# Designing a minibinder against ATP synthase subunit delta

The target was the delta subunit of ATP synthase from Elusimicrobiaceae, or possibly one domain of it.

Target sequence: MNSSDRLAVQRYAAAYNDLSATNEQAQRRAQDLRAAQEALSSVREVMTSPRVTARQKKQAVRAALSQAPETASFVELLIDAKRYPLLDAVTRRVGELLDERMGILRAEVVSARALSPEQKKQTQEALSARYGAKVEASFSVDPTLLGGLKMTCRGELIDGSLQGRLMKLQEELTH

Starting 65-residue binder: MKKKLTKKEMEEIVQERYELLIPPTEKVFINSQGRKPNKEEMEEIKRNAEEIAGLLMIVLKAMSQ

Co-folded model of the target and the binder:
């Protein structure tokens, strides 16, 4: 995605987020946009075909989003601007802006082995305590880790893995 | 070598995509109304999904020519 597209994604996402006066409205509208993106992705051929007119694409949007007219209007703006292909990125950016307005930090946690539900809860609580804010973590498994956890939050890498400690020790021994 | 889709293959694709439309469209209802749709409301969701599926069939036929 080029820099012009990145600016457009930010502008559309900010405009969508600004429709909401309260965090509760913003959360609902972000959920609507995610559901819209999911529904329309299943009929991508309709939404991207040059044989389907803008009017027909808008009819499909209204049919899928009959109960979310503000979200439907927003997708229609993307269609009119010939920016429908940005919908996935805009939806993702709206979620990020919602997190920011709600004070939620997102973390990525990578472990050598799958964590139990209790371990996941404890990890989120520890991260929340470290950052003084609510942390919502996503968890994945990378068997190449030698042990421990590799965590990224707020752009900071928190490397608790054994692999990171071994690399540091190796650097010290080669001097 | 690209293979033309048969009418049966197109119908199968359209049916699959129709079914995939229903859960996220229902989510939009639930987000708006704060409850699950009743029987009549679910039938309207299905009719809306059928309309979109009809457009998909038109597109698939055009792509196969």
């Amino acid at each position: 995605m080029n820099s012009s597209d990145r600016l457009a994604v930010q502008r559309y996402a900010a405009a969508y987020n600004d429709l909401s006066a309260t965090n509760e409205q913003a959360q609902r509208r972000a959920q609507d946009l995610r559901a819209a993106q999911e529904a329309l992705s299943s009929v991508r051929e309709v939404m991207t075909s040059p044989r389907v007119t803008a009017r027909q694409k808008k009819q499909a949007v209204r049919a899928a989003l009959s109960q979310a007219p503000e979200t439907a209007s927003f997708v229609e703006l993307l269609i009119d601007a010939k920016r429908y292909p940005l919908l996935d990125a805009v939806t993702r950016r709206v979620g990020e802006l919602l997190d920011e307005r709600m004070g939620i930090l997102r973390a990525e946690v990578v472990s050598a082995r799958a964590l139990s539900p209790e371990q996941k809860k404890q990890t989120q609580e520890a991260l929340s305590a470290r950052y003084g804010a609510k942390v919502e973590a996503s968890f994945s498994v990378d068997p190449t880790l030698l042990g421990g956890l590799k965590m990224t939050c707020r752009g900071e890498l928190i490397d608790g893995s054994l692999q990171g400690r071994l690399m540091k020790l190796q650097e010290e021994l080669t001097h | 070598m690209k293979k033309k889709l048969t009418k049966k293959e197109m119908e199968e694709i359209v049916q699959e995509r129709y079914e995939l439309l229903i859960p996220p469209t229902e989510k939009v209802f639930i987000n708006s109304q704060g409850r699950k749709p009743n029987k009549e409301e679910m039938e309207e969701i299905k009719r809306n999904a059928e309309e979109i599926a009809g457009l998909l069939m038109i597109v698939l036929k055009a792509m196969s020519q």

The site was mostly helical, running from the target's Arg28 to Ala68, and the binder met it with two helices. Every structure and outcome here was computed, and none was tested experimentally. Each round altered the baseline, the best design up to that point.

## Round 1: N48S and L55N

What N48S and L55N did together was sharply reduce predicted binding. On the binder's second helix, Asn48 had hydrogen-bonded to the backbone of target Ala63, and Leu55 had rested against target Val46. The variant could not be placed reliably, and neither substitution could be blamed individually.

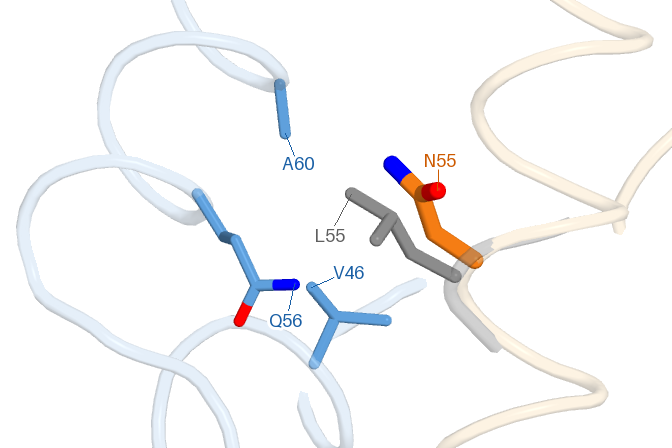
L55N overlaid on the baseline pose near Val46, Gln56 and Ala60, with the old side chain gray, the new one orange and target residues blue. Here and below, any dashes link polar atoms that lie close in one sampled model; the text goes by what most predictions agree on, which may be fewer bonds.

## Round 2: K27R and Q33N

In this binder, K27R and Q33N greatly boosted predicted binding. On the first helix, Arg27 kept the salt bridge to target Glu38, and Asn33 kept the hydrogen bond to target Gln67. With the partners unchanged, the contacts did not explain the gain or apportion it. Both substitutions entered the baseline.

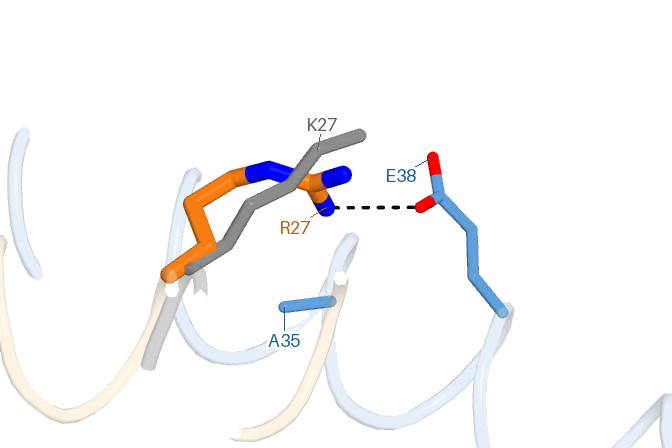
K27R beside target Ala35 and Glu38.

## Round 3: N48K

Carrying N48K, the binder formed a weaker modelled interaction than the baseline. Lys48 still touched target Ala63 but traded the backbone hydrogen bond for one to Ser66, apparently an inadequate replacement. Some first-helix packing was also lost.

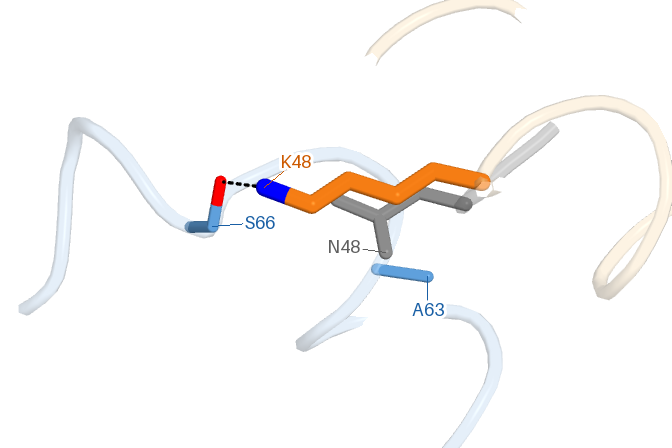
N48K beside target Ala63 and Ser66.

## Round 4: L55I

The L55I substitution compromised predicted affinity. Binder residue 55 lay against target Val46 either way, so the contacts offered no explanation. Isoleucine branches closer to the backbone and may have suited the helix less well.

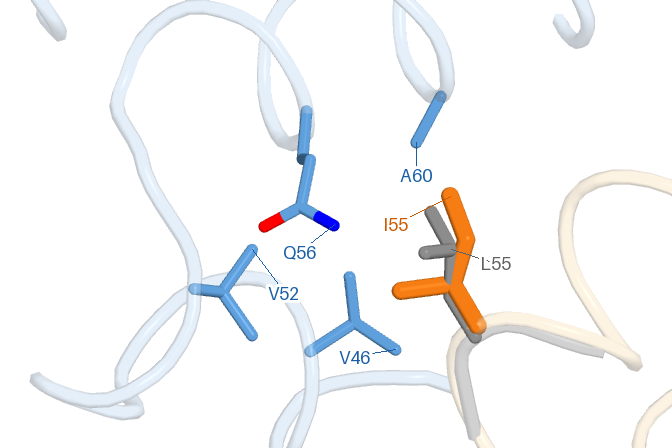
L55I among target Val46, Val52, Gln56 and Ala60.

## Round 5: N48D

Under N48D, the predicted interface became far weaker, with no dependable binding arrangement. Aspartate resembles asparagine in shape but lacks its hydrogen-bond donor, and probably set a negative charge against the backbone carbonyl of target Ala63.

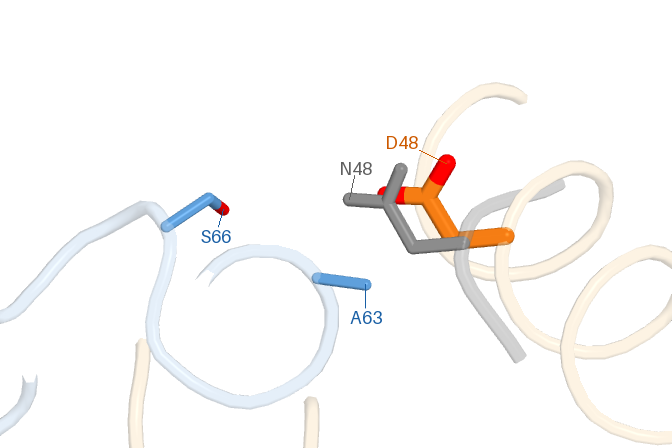
N48D overlaid on the baseline pose near target Ala63 and Ser66.

## Round 6: N48A

By the model's reckoning, the N48A variant was a much weaker binder than the baseline. Ala48 retained contact with target Ala63 but not the hydrogen bond, and several first-helix contacts slipped. Simply touching Ala63 seemed insufficient.

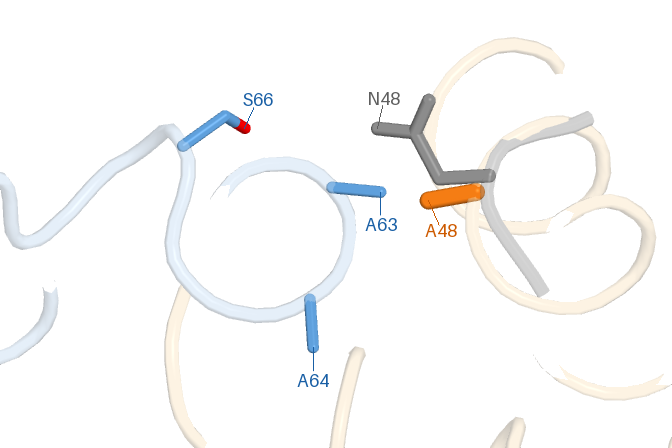
N48A beside target Ala63, Ala64 and Ser66.

## Round 7: L56E

L56E cut predicted binding severely, leaving the binder's placement uncertain. Leu56, on the second helix, had covered target Glu45 and Val46. Glutamate presumably both removed that nonpolar cover and repelled Glu45.

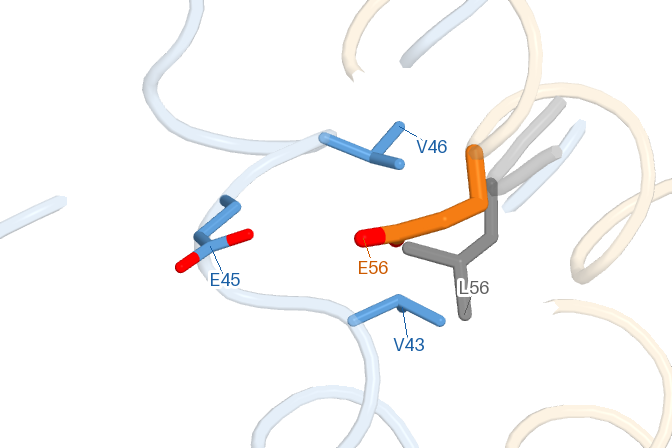
L56E near target Val43, Glu45 and Val46.

## Round 8: N48L

In this binder, N48L greatly reduced predicted binding. Leucine, roughly asparagine's size, leaned on target Ala63 without hydrogen bonding, and binder Val28 lost touch with target Ala68. Across the single substitutions at 48, only lysine retained a donor, and it suffered least, suggesting that donating a hydrogen bond mattered more than bulk.

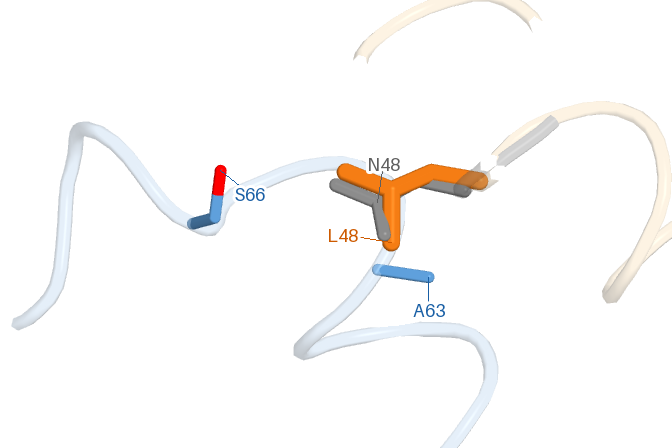
N48L beside target Ala63 and Ser66.

## Round 9: T25V

With T25V, the binder's modelled interaction was stronger than the baseline's. Thr25, on the first helix, had only grazed target Ala63 and Ala64, whereas Val25 settled against Ala64. Replacing a hydroxyl with a methyl plausibly suited this nonpolar patch, even though binder Leu20, Leu21 and Val28 lost some packing. The substitution was kept.

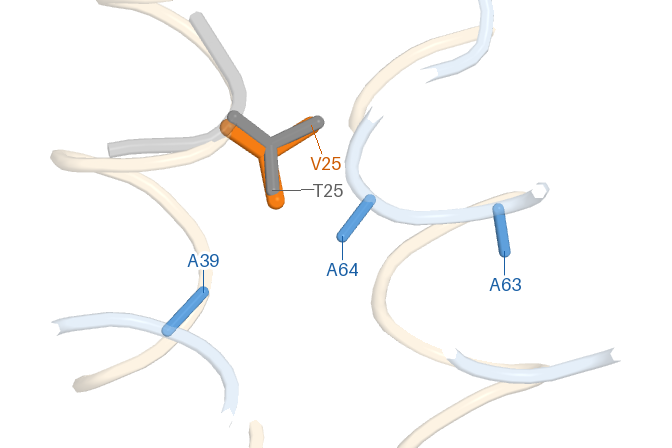
T25V near target Ala39, Ala63 and Ala64.

## Round 10: V28I and I52K

The V28I and I52K substitutions together badly compromised predicted affinity, and no convincing complex emerged. Binder Val28 had contacted target Leu65 and Gln67, while Ile52, on the second helix, had nestled among Val43, Ala60, Ala63 and Ala64. Lysine was the more drastic change, but this round could not separate them.

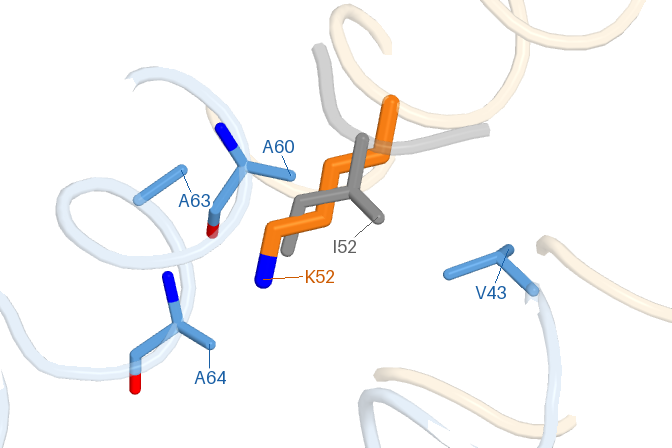
I52K overlaid on the baseline pose among target Val43, Ala60, Ala63 and Ala64.

## Round 11: I52K

Under I52K alone, the predicted interface became far weaker, again without a reliable placement. Burying a charge among the target's valine and alanines was the likely cost. This sufficed to account for the previous round, leaving the effect of V28I unknown.

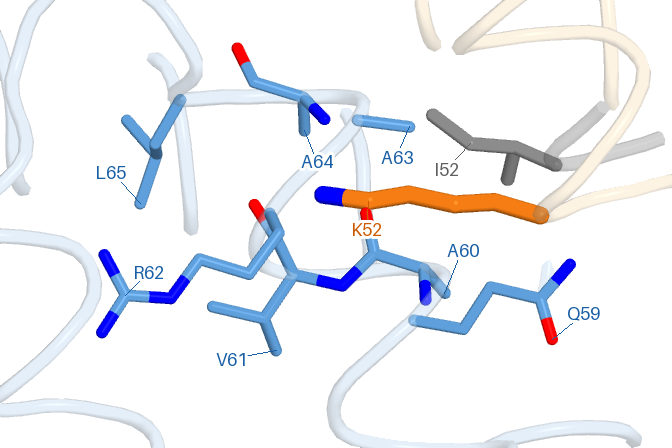
I52K overlaid on the baseline pose beside target residues Gln59 through Leu65.

## Round 12: V25G

By the model's reckoning, the V25G variant bound more weakly than the baseline. Glycine gave up the packing on target Ala64, and binder Asn48 lost its hydrogen bond, although Leu20 and Leu21 regained contacts. A flexible glycine may also have loosened the first helix.

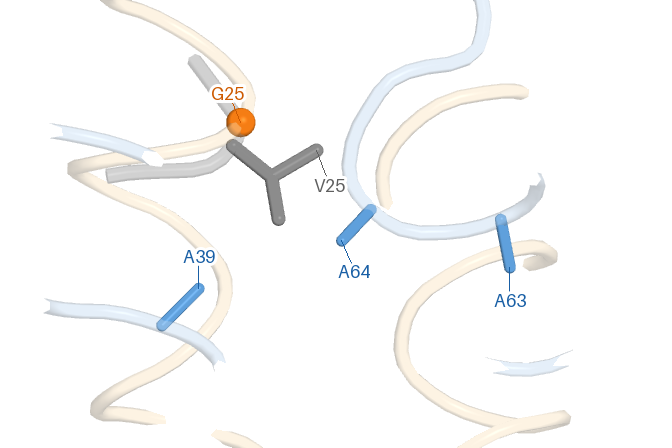
V25G near target Ala39, Ala63 and Ala64.

## Round 13: P24I

What P24I did was reduce predicted binding. Isoleucine met the same target residues as proline, Ala35, Glu38 and Ala39, but binder Val25 came away from target Ala64, and Val28 from Gln67. Perhaps the compact proline shaped the first helix so that those neighbors could reach.

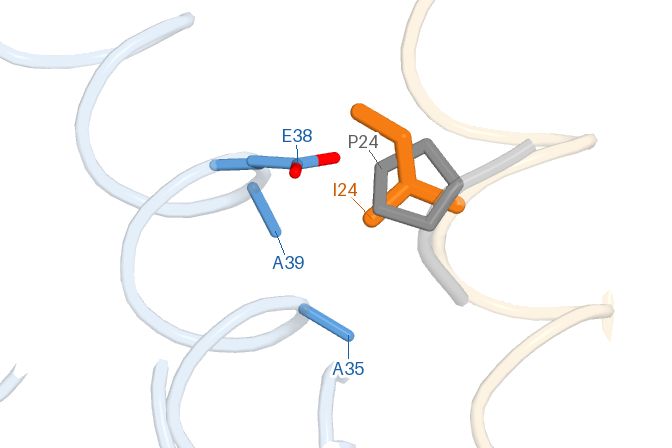
P24I against target Ala35, Glu38 and Ala39.

## Round 14: L21W

In this binder, L21W boosted predicted binding. Leu21, on the first helix, had touched target Ala39 and Ser42. Tryptophan left Ser42 and spanned Ala39, Leu40, Val43, Ala60, Ala63 and Ala64, its broad ring apparently filling a nonpolar hollow.

That seemingly outweighed some costs: binder Asn48 lost its hydrogen bond, Ile52 shifted from target Ala64 toward Gln59, and Arg17 approached the like-charged target Arg44. The variant became the baseline.

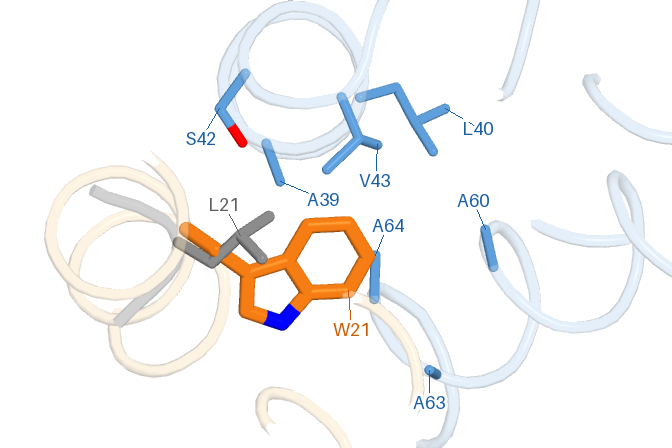
L21W among target Ala39, Leu40, Ser42, Val43, Ala60, Ala63 and Ala64.

## Round 15: V59Q

Carrying V59Q, the binder formed a predicted interaction that roughly matched the baseline's. Late in the second helix, glutamine preserved valine's contacts with target Glu45 and Val46, reached Val52 and hydrogen-bonded to Ser49. The new bond may only have repaid the cost of shedding water, and Val59 stayed.

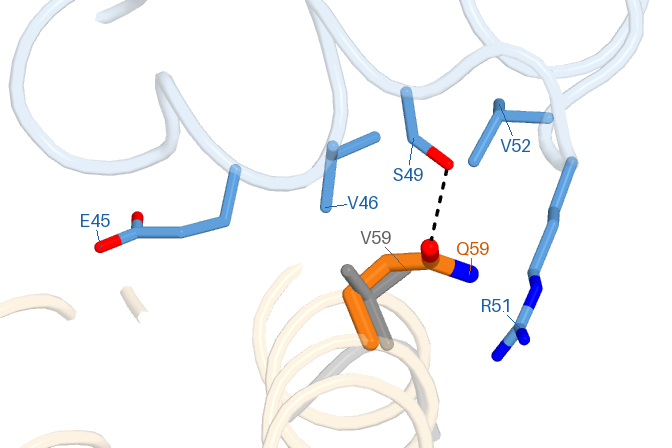
V59Q near target Glu45, Val46, Ser49, Arg51 and Val52.

## Round 16: A62R

The A62R substitution left predicted affinity about the same. Both side chains touched target Arg51, and the like charges were probably tolerated because this edge of the interface was open to solvent. Ala62 was retained.

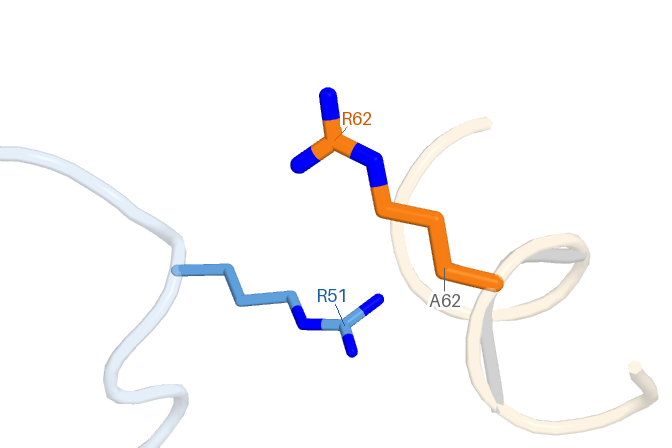
A62R beside target Arg51.

## What the target wants from a binder

The best design combined L21W, T25V, K27R and Q33N. It had a confidently modelled interface and was predicted to bind far better than the starting design.

Final sequence: MKKKLTKKEMEEIVQERYELWIPPVERVFINSNGRKPNKEEMEEIKRNAEEIAGLLMIVLKAMSQ

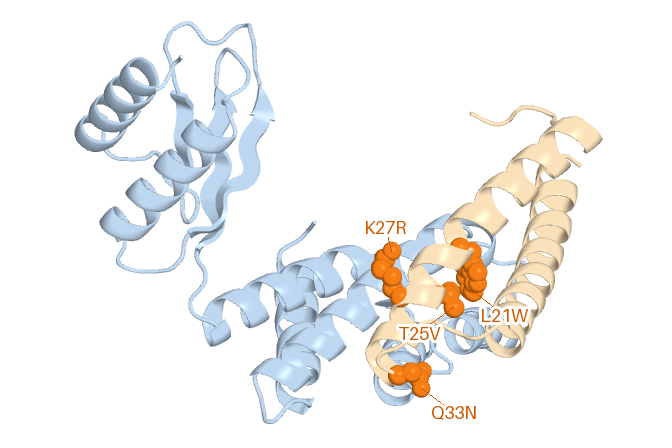
The final complex, with the target pale blue, the binder pale orange and the side chains that differ from the start as orange spheres.

The predictions favored a nonpolar center over the target's Ala39, Val43, Ala60, Ala63 and Ala64. On the binder, that meant a large aromatic at 21, valine at 25 and isoleucine at 52, flanked by proline at 24 and leucines at 55 and 56 covering target Val46.

Around it, they favored polar partners: Arg27 for target Glu38 and Asn33 for target Gln67, tested only as a pair. Binder Arg17 also formed a salt bridge with target Glu45, but was never varied. Asparagine beat every alternative tried at 48, although those comparisons preceded Trp21, which cost it its hydrogen bond.

The predictions argued against lysine at 52, glutamate at 56, glycine at 25 and isoleucine at 24 or 55. Positions 59 and 62 accepted larger polar side chains but gained nothing clear from them.